Fitting a nanobody to a Brassica F-box associated protein

A tryptophan sits on a strand of the target, an F-box associated domain-containing protein from Brassica, in a site built from strands and a neighbouring helical stretch. The binder is a nanobody (VHH). All structures and binding effects here are model predictions, and experiments might show something different.

Target sequence: MFEFSCVIENVRYYYGDKGFLWYDEKLKDWRTINGLGLLVRHCRGGSGKIEMADYSGKLLMIWDKYKQYKHHPEKKIWCALIAFEKRNNDDEVWGKVEWANIVRTVPNSCVLLRSEIQAV

Starting nanobody: QVQLQESGGGLVQAGGSLRLSCAASGRTSSIFNMAWFRQTPGKEREFVAAINWSSGSTLYADSVKGRLTISRGNAKNTVSLQMNVLKPDDTAVYYCAAVVIADDDWVDYWGQGTQVTVSS

Residues are numbered sequentially along each chain, not by an antibody scheme. The tryptophan is the target's Trp99. Mutations are always in the nanobody, and each mutant is made from and compared with the template, the best design so far.

Mutant 1. Problem: In CDR1, Asn33 rests against target Trp99, while Ser57 in CDR2 grazes target Glu98. After N33Q+S57G, does predicted binding go down? Solution: Yes, it goes down, and the template stays. The model cannot place this mutant reliably. A longer amide may crowd Trp99, or glycine may loosen CDR2, but the two effects cannot be separated.

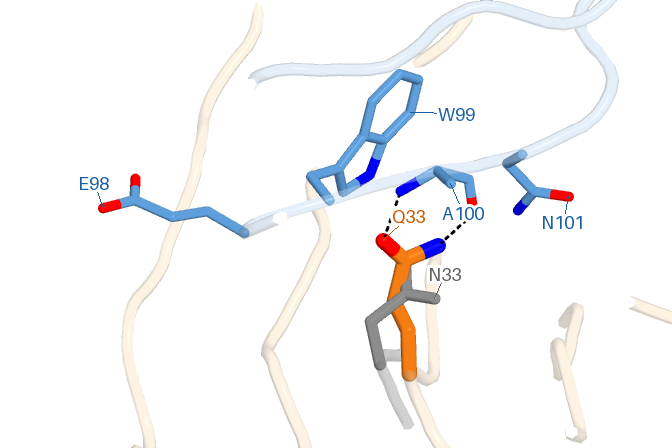
N33Q near target Glu98, Trp99, Ala100 and Asn101, with the old side chain gray, the new one orange and target residues blue. Each close-up shows one of several predicted models, with close polar atoms joined by dashes; only those that persist from model to model count as bonds in the text.

Mutant 2. Problem: In CDR3, Trp106 touches target Leu38, Leu39, His42, Trp63, Trp78, Val97 and Ala100. Asp108 forms a salt bridge with target Lys76 and touches Ile102. Claim: W106L+D108N is a better predicted binder than the template. Agree or disagree? Solution: Agree, and it becomes the template. Leu106 keeps target Leu38, His42 and Trp78. Asn108 gives up the salt bridge, but lies against target Trp78 and Ile102 and hydrogen-bonds to Asn101 and the Ile102 backbone. A smaller anchor and a neutral amide may seat the loop better, though neither earns the credit alone.

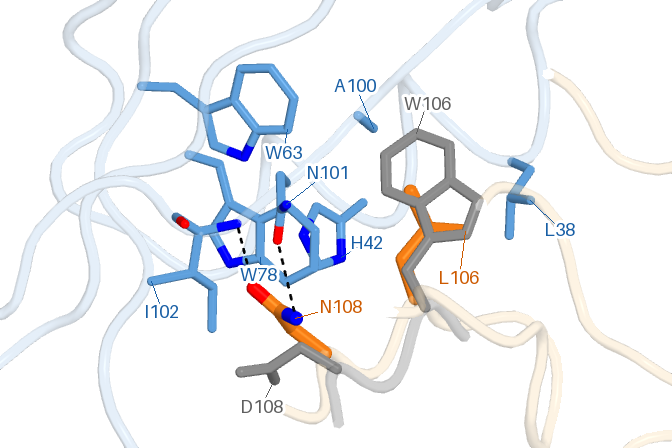
W106L+D108N among target Leu38, His42, Trp78, Asn101 and Ile102.

Mutant 3. Problem: Leu106 sits against target Leu38, His42 and Trp78. If the template acquires L106V, which way does predicted binding move? Solution: Sharply downward, so leucine stays. No dependable complex emerges. Valine is also nonpolar, but it is shorter and branches next to the backbone, so it probably cannot reach into this pocket.

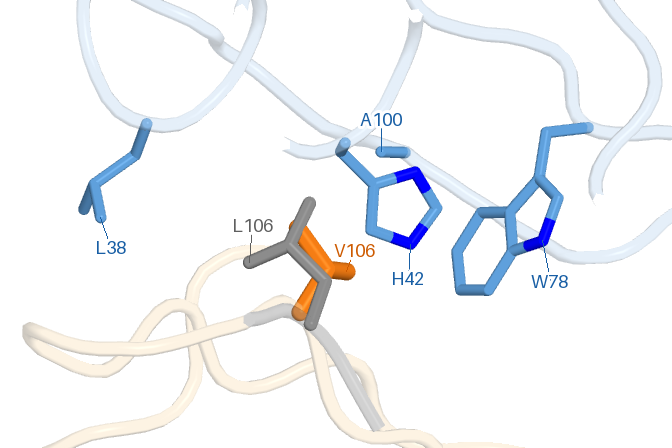
L106V with target Leu38, His42, Trp78 and Ala100.

Mutant 4. Problem: Phe32 in CDR1 leans on target Val97. Does F32Y lower predicted binding? Solution: Yes, greatly, and phenylalanine stays. The binding geometry becomes uncertain. Tyrosine adds only a hydroxyl, which may find neither room nor a hydrogen-bond partner on this nonpolar patch.

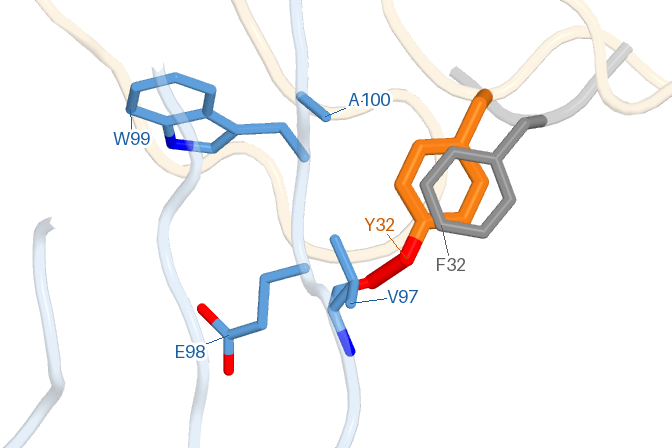
F32Y beside target Val97, Glu98, Trp99 and Ala100.

Mutant 5. Problem: Asp104 in CDR3 now lies against Arg41 of the target's helix. Claim: D104G improves predicted binding. Agree or disagree? Solution: Agree, and this is the new template. Gly104 hydrogen-bonds to target Arg41 through its backbone. Elsewhere, nanobody Asn33 gains a hydrogen bond to target Asn101, and nanobody Glu44 loses its salt bridge with target Arg104. Glycine's flexibility may let the loop turn its backbone toward Arg41.

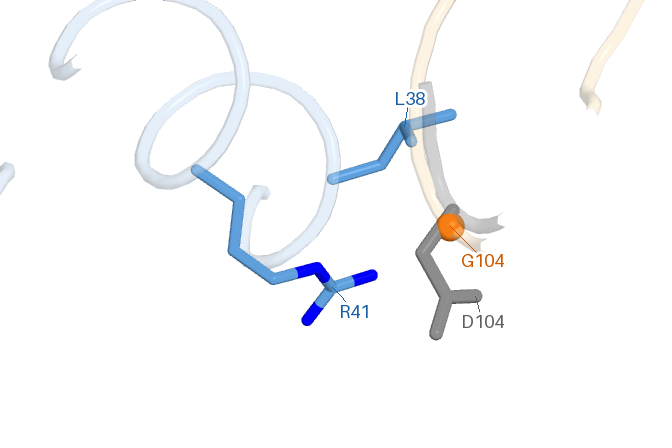
D104G with target Leu38 and Arg41.

Mutant 6. Problem: Leu59 in CDR2 touches target Leu81 and Trp99. Suppose the template acquires L59S: where does predicted binding go? Solution: Upward, and the mutation is carried forward. Ser59 trades those contacts for a hydrogen bond to target Glu98. Nanobody Phe32 now reaches target Leu38, and Asp62 bonds to target Tyr55. Nanobody Asn52 shifts its hydrogen bond from the backbone of target Glu98 to that of Val97, while Asn33 loses its bond to target Asn101. The small polar side chain seems to let the whole interface resettle.

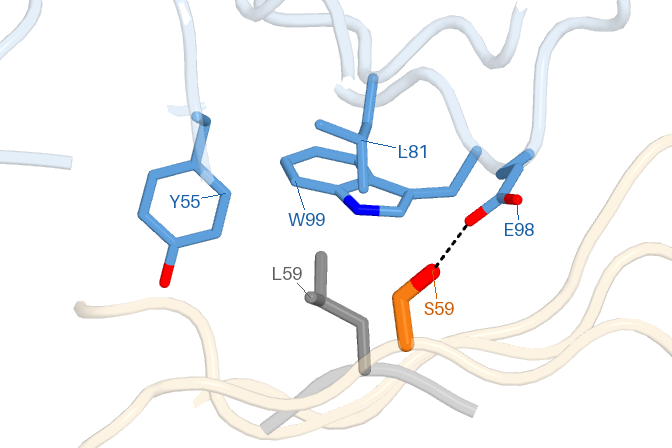
L59S among target Tyr55, Leu81, Glu98 and Trp99.

Mutant 7. Problem: Leu106 still meets target Leu38, His42 and Trp78. After L106N, does predicted binding fall? Solution: Yes, steeply, and the template is kept. The model finds no convincing placement. Asparagine resembles leucine in shape, which suggests that the trouble is burying a polar amide among largely nonpolar surfaces.

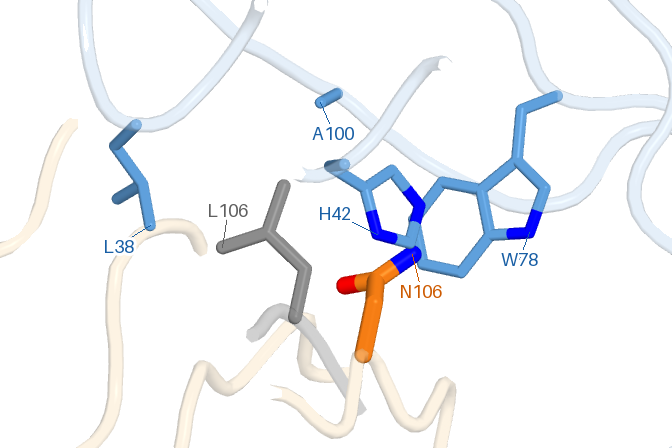
L106N laid onto the template's pose, with target Leu38, His42, Trp78 and Ala100.

Mutant 8. Problem: L106K replaces the same leucine, next to target Leu38, His42 and Trp78. Claim: this is a better predicted binder. Agree or disagree? Solution: Disagree; it is far worse, and leucine remains. The complex is again uncertain. Lysine has the reach that valine lacks, but its charged tip is probably costly to withdraw from water.

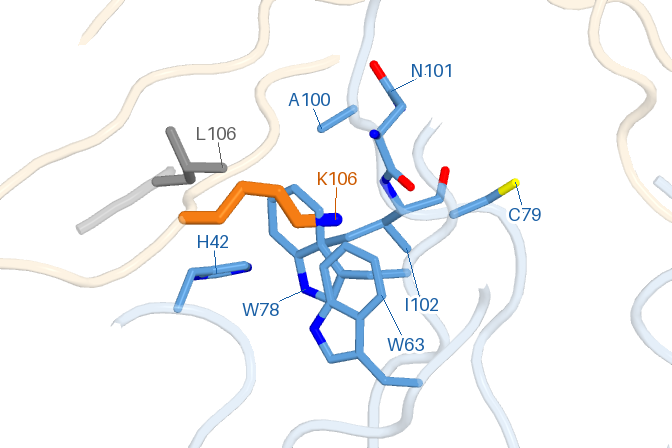
L106K laid onto the template's pose, near target His42, Trp63, Trp78 and Ile102.

Mutant 9. Problem: Ala50 in CDR2 lies against target Trp99. With A50M, which direction does predicted binding take? Solution: Far downward, so alanine stays. No reliable arrangement is found. Methionine suits an aromatic neighbour chemically, so the likely problem is space: the ring may already fill the gap above alanine's methyl group.

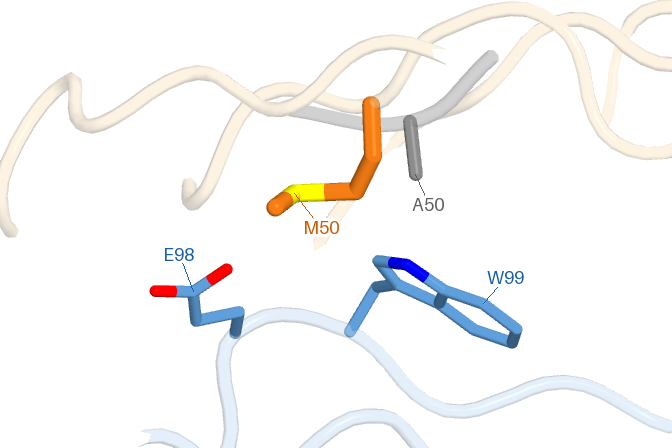
A50M beside target Glu98 and Trp99.

Mutant 10. Problem: Phe32 touches target Leu38 and Val97, and Ala35, also in CDR1, only brushes target Asn101. Does F32W+A35L reduce predicted binding? Solution: Yes, by a wide margin, and neither is kept. Trp32 holds target Val97 but exchanges Leu38 for Ala100, while Leu35 meets target Trp99 and Asn101. Nanobody Asn108 loses its hydrogen bond to the target's Ile102 backbone. Extra bulk at either position may push the nanobody out of alignment.

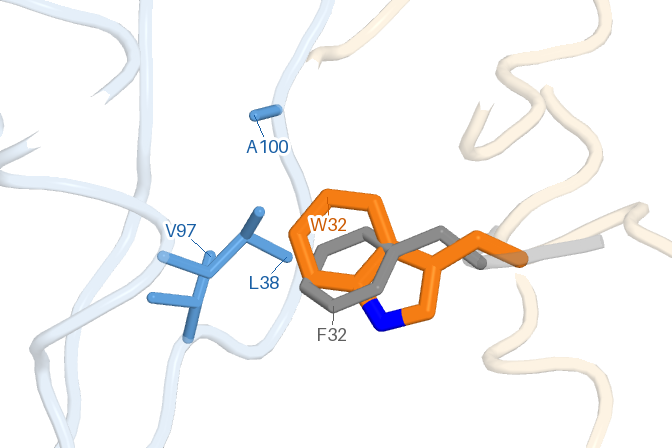
F32W with target Leu38, Val97 and Ala100.

Mutant 11. Problem: Asn108 touches target Trp78 and Ile102 and hydrogen-bonds to Asn101 and the Ile102 backbone. Claim: N108F raises predicted binding. Agree or disagree? Solution: Disagree; it falls heavily, and asparagine stays. The model cannot settle on a complex. A phenyl ring might suit Trp78, but it cannot make the amide's hydrogen bonds and may be too large.

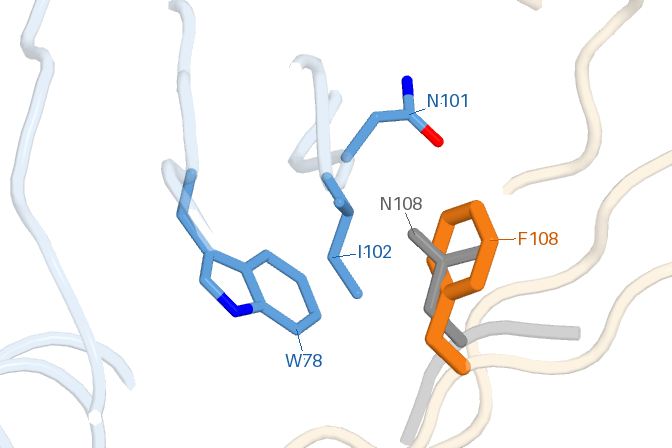
N108F with target Trp78, Asn101 and Ile102.

Mutant 12. Problem: Asn33 rests on target Trp99 and now hydrogen-bonds to the Ala100 backbone. If the template takes on N33Y, how does predicted binding move? Solution: Strongly downward, and the template stands. The docking becomes unreliable. Tyrosine is probably too bulky to tuck against the strand and reproduce that short-range bond.

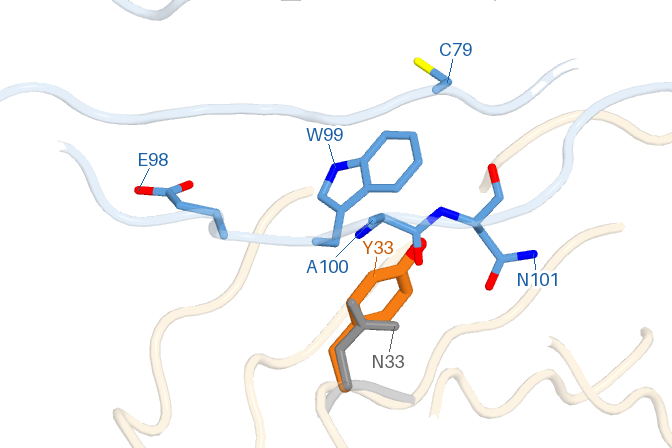
N33Y laid onto the template's pose, near target Glu98, Trp99, Ala100 and Asn101.

Mutant 13. Problem: Asn33 contacts target Trp99 and Ala100, and Asp105 in CDR3 forms a salt bridge with target Lys65. After N33R+D105S, does predicted binding drop? Solution: Yes, a long way, and both are discarded. No trustworthy complex results. Arginine may overfill position 33, as glutamine and tyrosine may, while serine removes the charge facing Lys65. Either could be responsible.

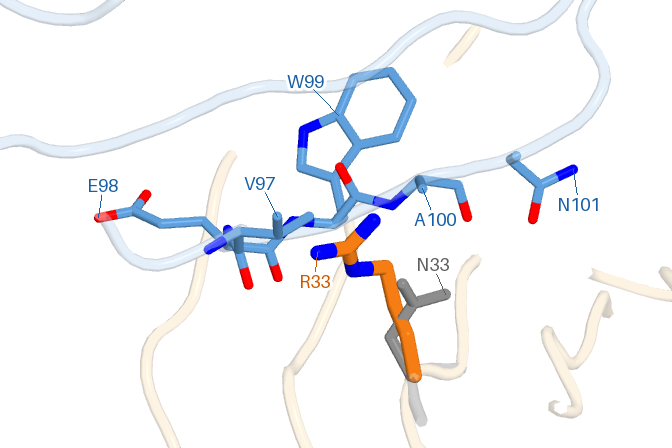
N33R laid onto the template's pose, beside target Val97, Trp99, Ala100 and Asn101.

Mutant 14. Problem: Phe32 touches target Leu38 and Val97, and Ala50 touches target Trp99. Claim: F32Y+A50Y beats the template in predicted binding. Agree or disagree? Solution: Disagree; it is much worse and is set aside. Its placement is uncertain. Tyr50 may crowd Trp99, but F32Y alone was damaging in an earlier template, so this says little about position 50.

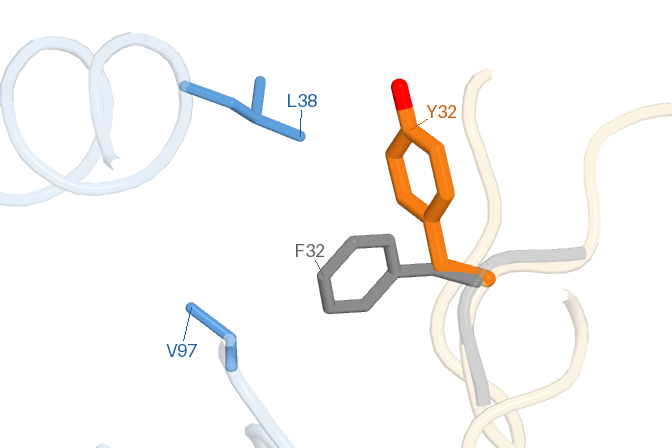
F32Y laid onto the template's pose, with target Leu38 and Val97.

Mutant 15. Problem: Leu106 meets target Leu38, His42 and Trp78, while Asn108 lies by Trp78 and bonds to Asn101 and Ile102. L106W+N108D restores the starting residues. Which way does predicted binding go? Solution: Far downward, so Leu106 and Asn108 stay. Trp106 regains its broad contacts, and Asp108 recovers the salt bridge with target Lys76 but lacks asparagine's hydrogen bonds. Nanobody Phe32 exchanges target Leu38 for Trp99, Phe37 gains target Ile102, and Asn52 bonds to the target's Glu98 backbone. As in mutant 2, precise fit appears to outweigh breadth of contact, though the two mutations remain unseparated.

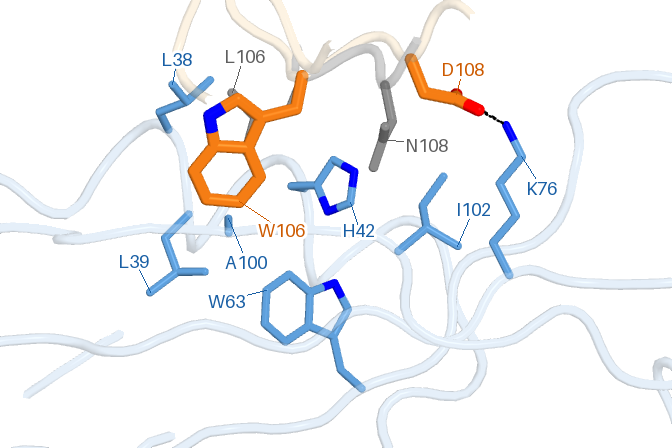
L106W+N108D among target Leu38, His42, Trp63, Lys76 and Ile102.

Mutant 16. Problem: Ala97, at the base of CDR3, makes glancing contact with target Asn101. Does A97Y weaken predicted binding? Solution: Yes, severely, and alanine is retained. The model offers no firm placement. A light contact need not mean spare room, and the ring may collide with the target's strand or the nanobody's own side chains.

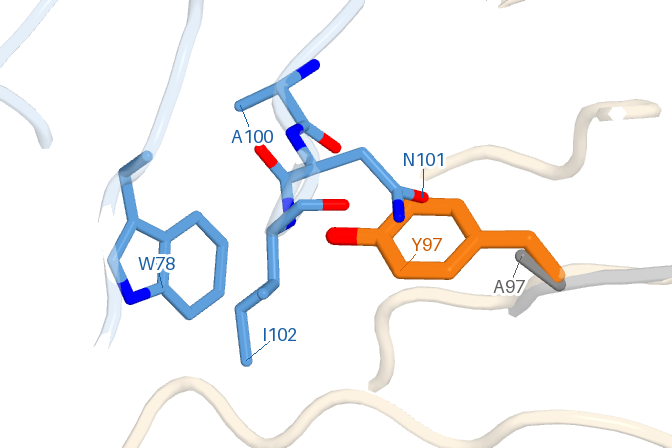
A97Y laid onto the template's pose, near target Trp78, Ala100, Asn101 and Ile102.

Mutant 17. Problem: Ala35 just reaches target Asn101. Claim: A35H gives better predicted binding. Agree or disagree? Solution: Disagree; it is far worse, and the template holds. The bound arrangement is in doubt. Histidine could in principle hydrogen-bond to Asn101, but probably needs too much space, as leucine may in mutant 10.

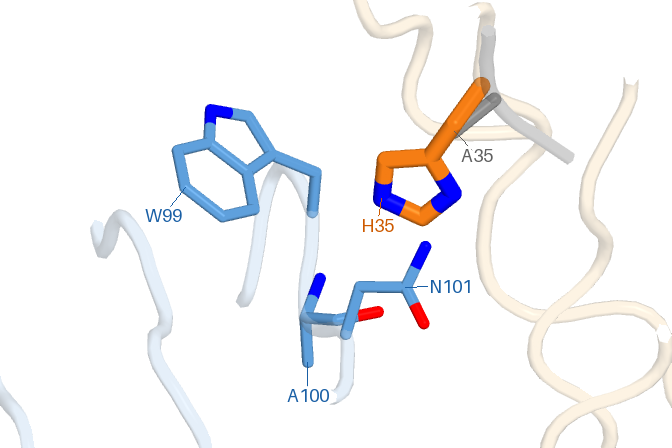
A35H with target Trp99, Ala100 and Asn101.

Mutant 18. Problem: Ala50 sits against target Trp99. Should the template acquire A50K, where does predicted binding head? Solution: Steeply downward, so alanine stays. No credible complex is modelled. Lysine can pair favorably with an aromatic ring, but methionine fares badly here too, which points to size as the shared obstacle.

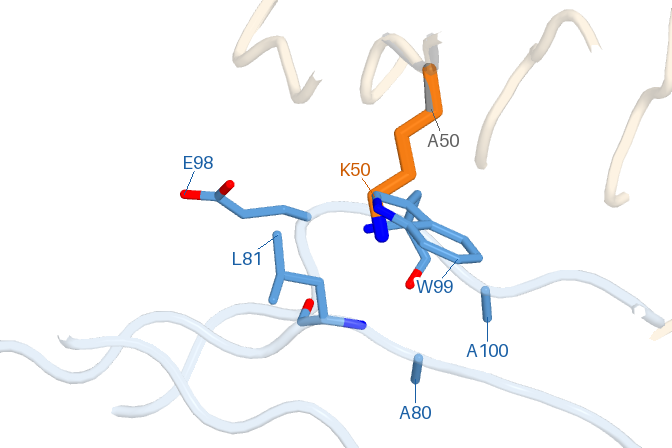
A50K laid onto the template's pose, near target Leu81, Glu98, Trp99 and Ala100.

The best design overall is mutant 6, which carries L59S+D104G+W106L+D108N. Its predicted binding is far better than that of the starting nanobody, and its interface is modelled with confidence.

Final nanobody: QVQLQESGGGLVQAGGSLRLSCAASGRTSSIFNMAWFRQTPGKEREFVAAINWSSGSTSYADSVKGRLTISRGNAKNTVSLQMNVLKPDDTAVYYCAAVVIADGDLVNYWGQGTQVTVSS

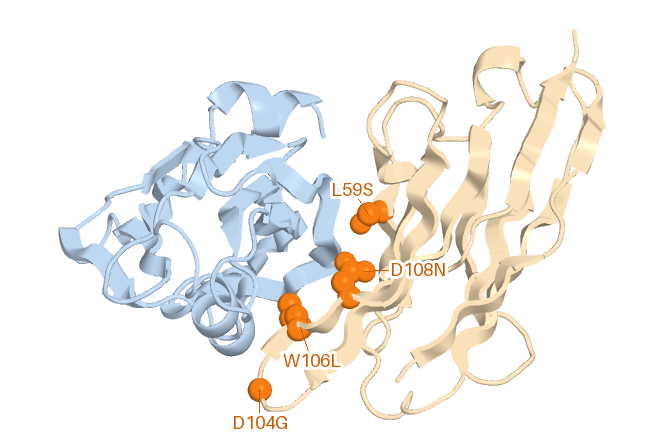
The whole final complex, with the target pale blue, the nanobody pale orange and side chains that differ from the start as orange spheres.

What does this target want? Along its strand from Val97 to Ile102, the predictions favor a close fit with compact polar partners. That means nanobody Ala50 and Asn33 against target Trp99, Ser59 bonding to target Glu98, and Asn108 bonding to target Asn101 and the Ile102 backbone. The framework's Phe47 and Phe37, not varied here, cover target Trp99 and target Asn101 and Val103, respectively.

Toward the helix, the predictions favor nonpolar side chains of the proper size: nanobody Leu106 against target Leu38, His42 and Trp78, and Phe32 against target Leu38 and Val97. Glycine is preferred over aspartate at nanobody position 104. The final model also has salt bridges from nanobody Asp105 to target Lys65 and from nanobody Glu44 to target Arg104, though neither nanobody residue is mutated on its own.

The predictions argue against larger side chains at nanobody positions 33, 35, 50 and 97, tyrosine at 32, phenylalanine at 108, and a shorter, polar or charged replacement for Leu106.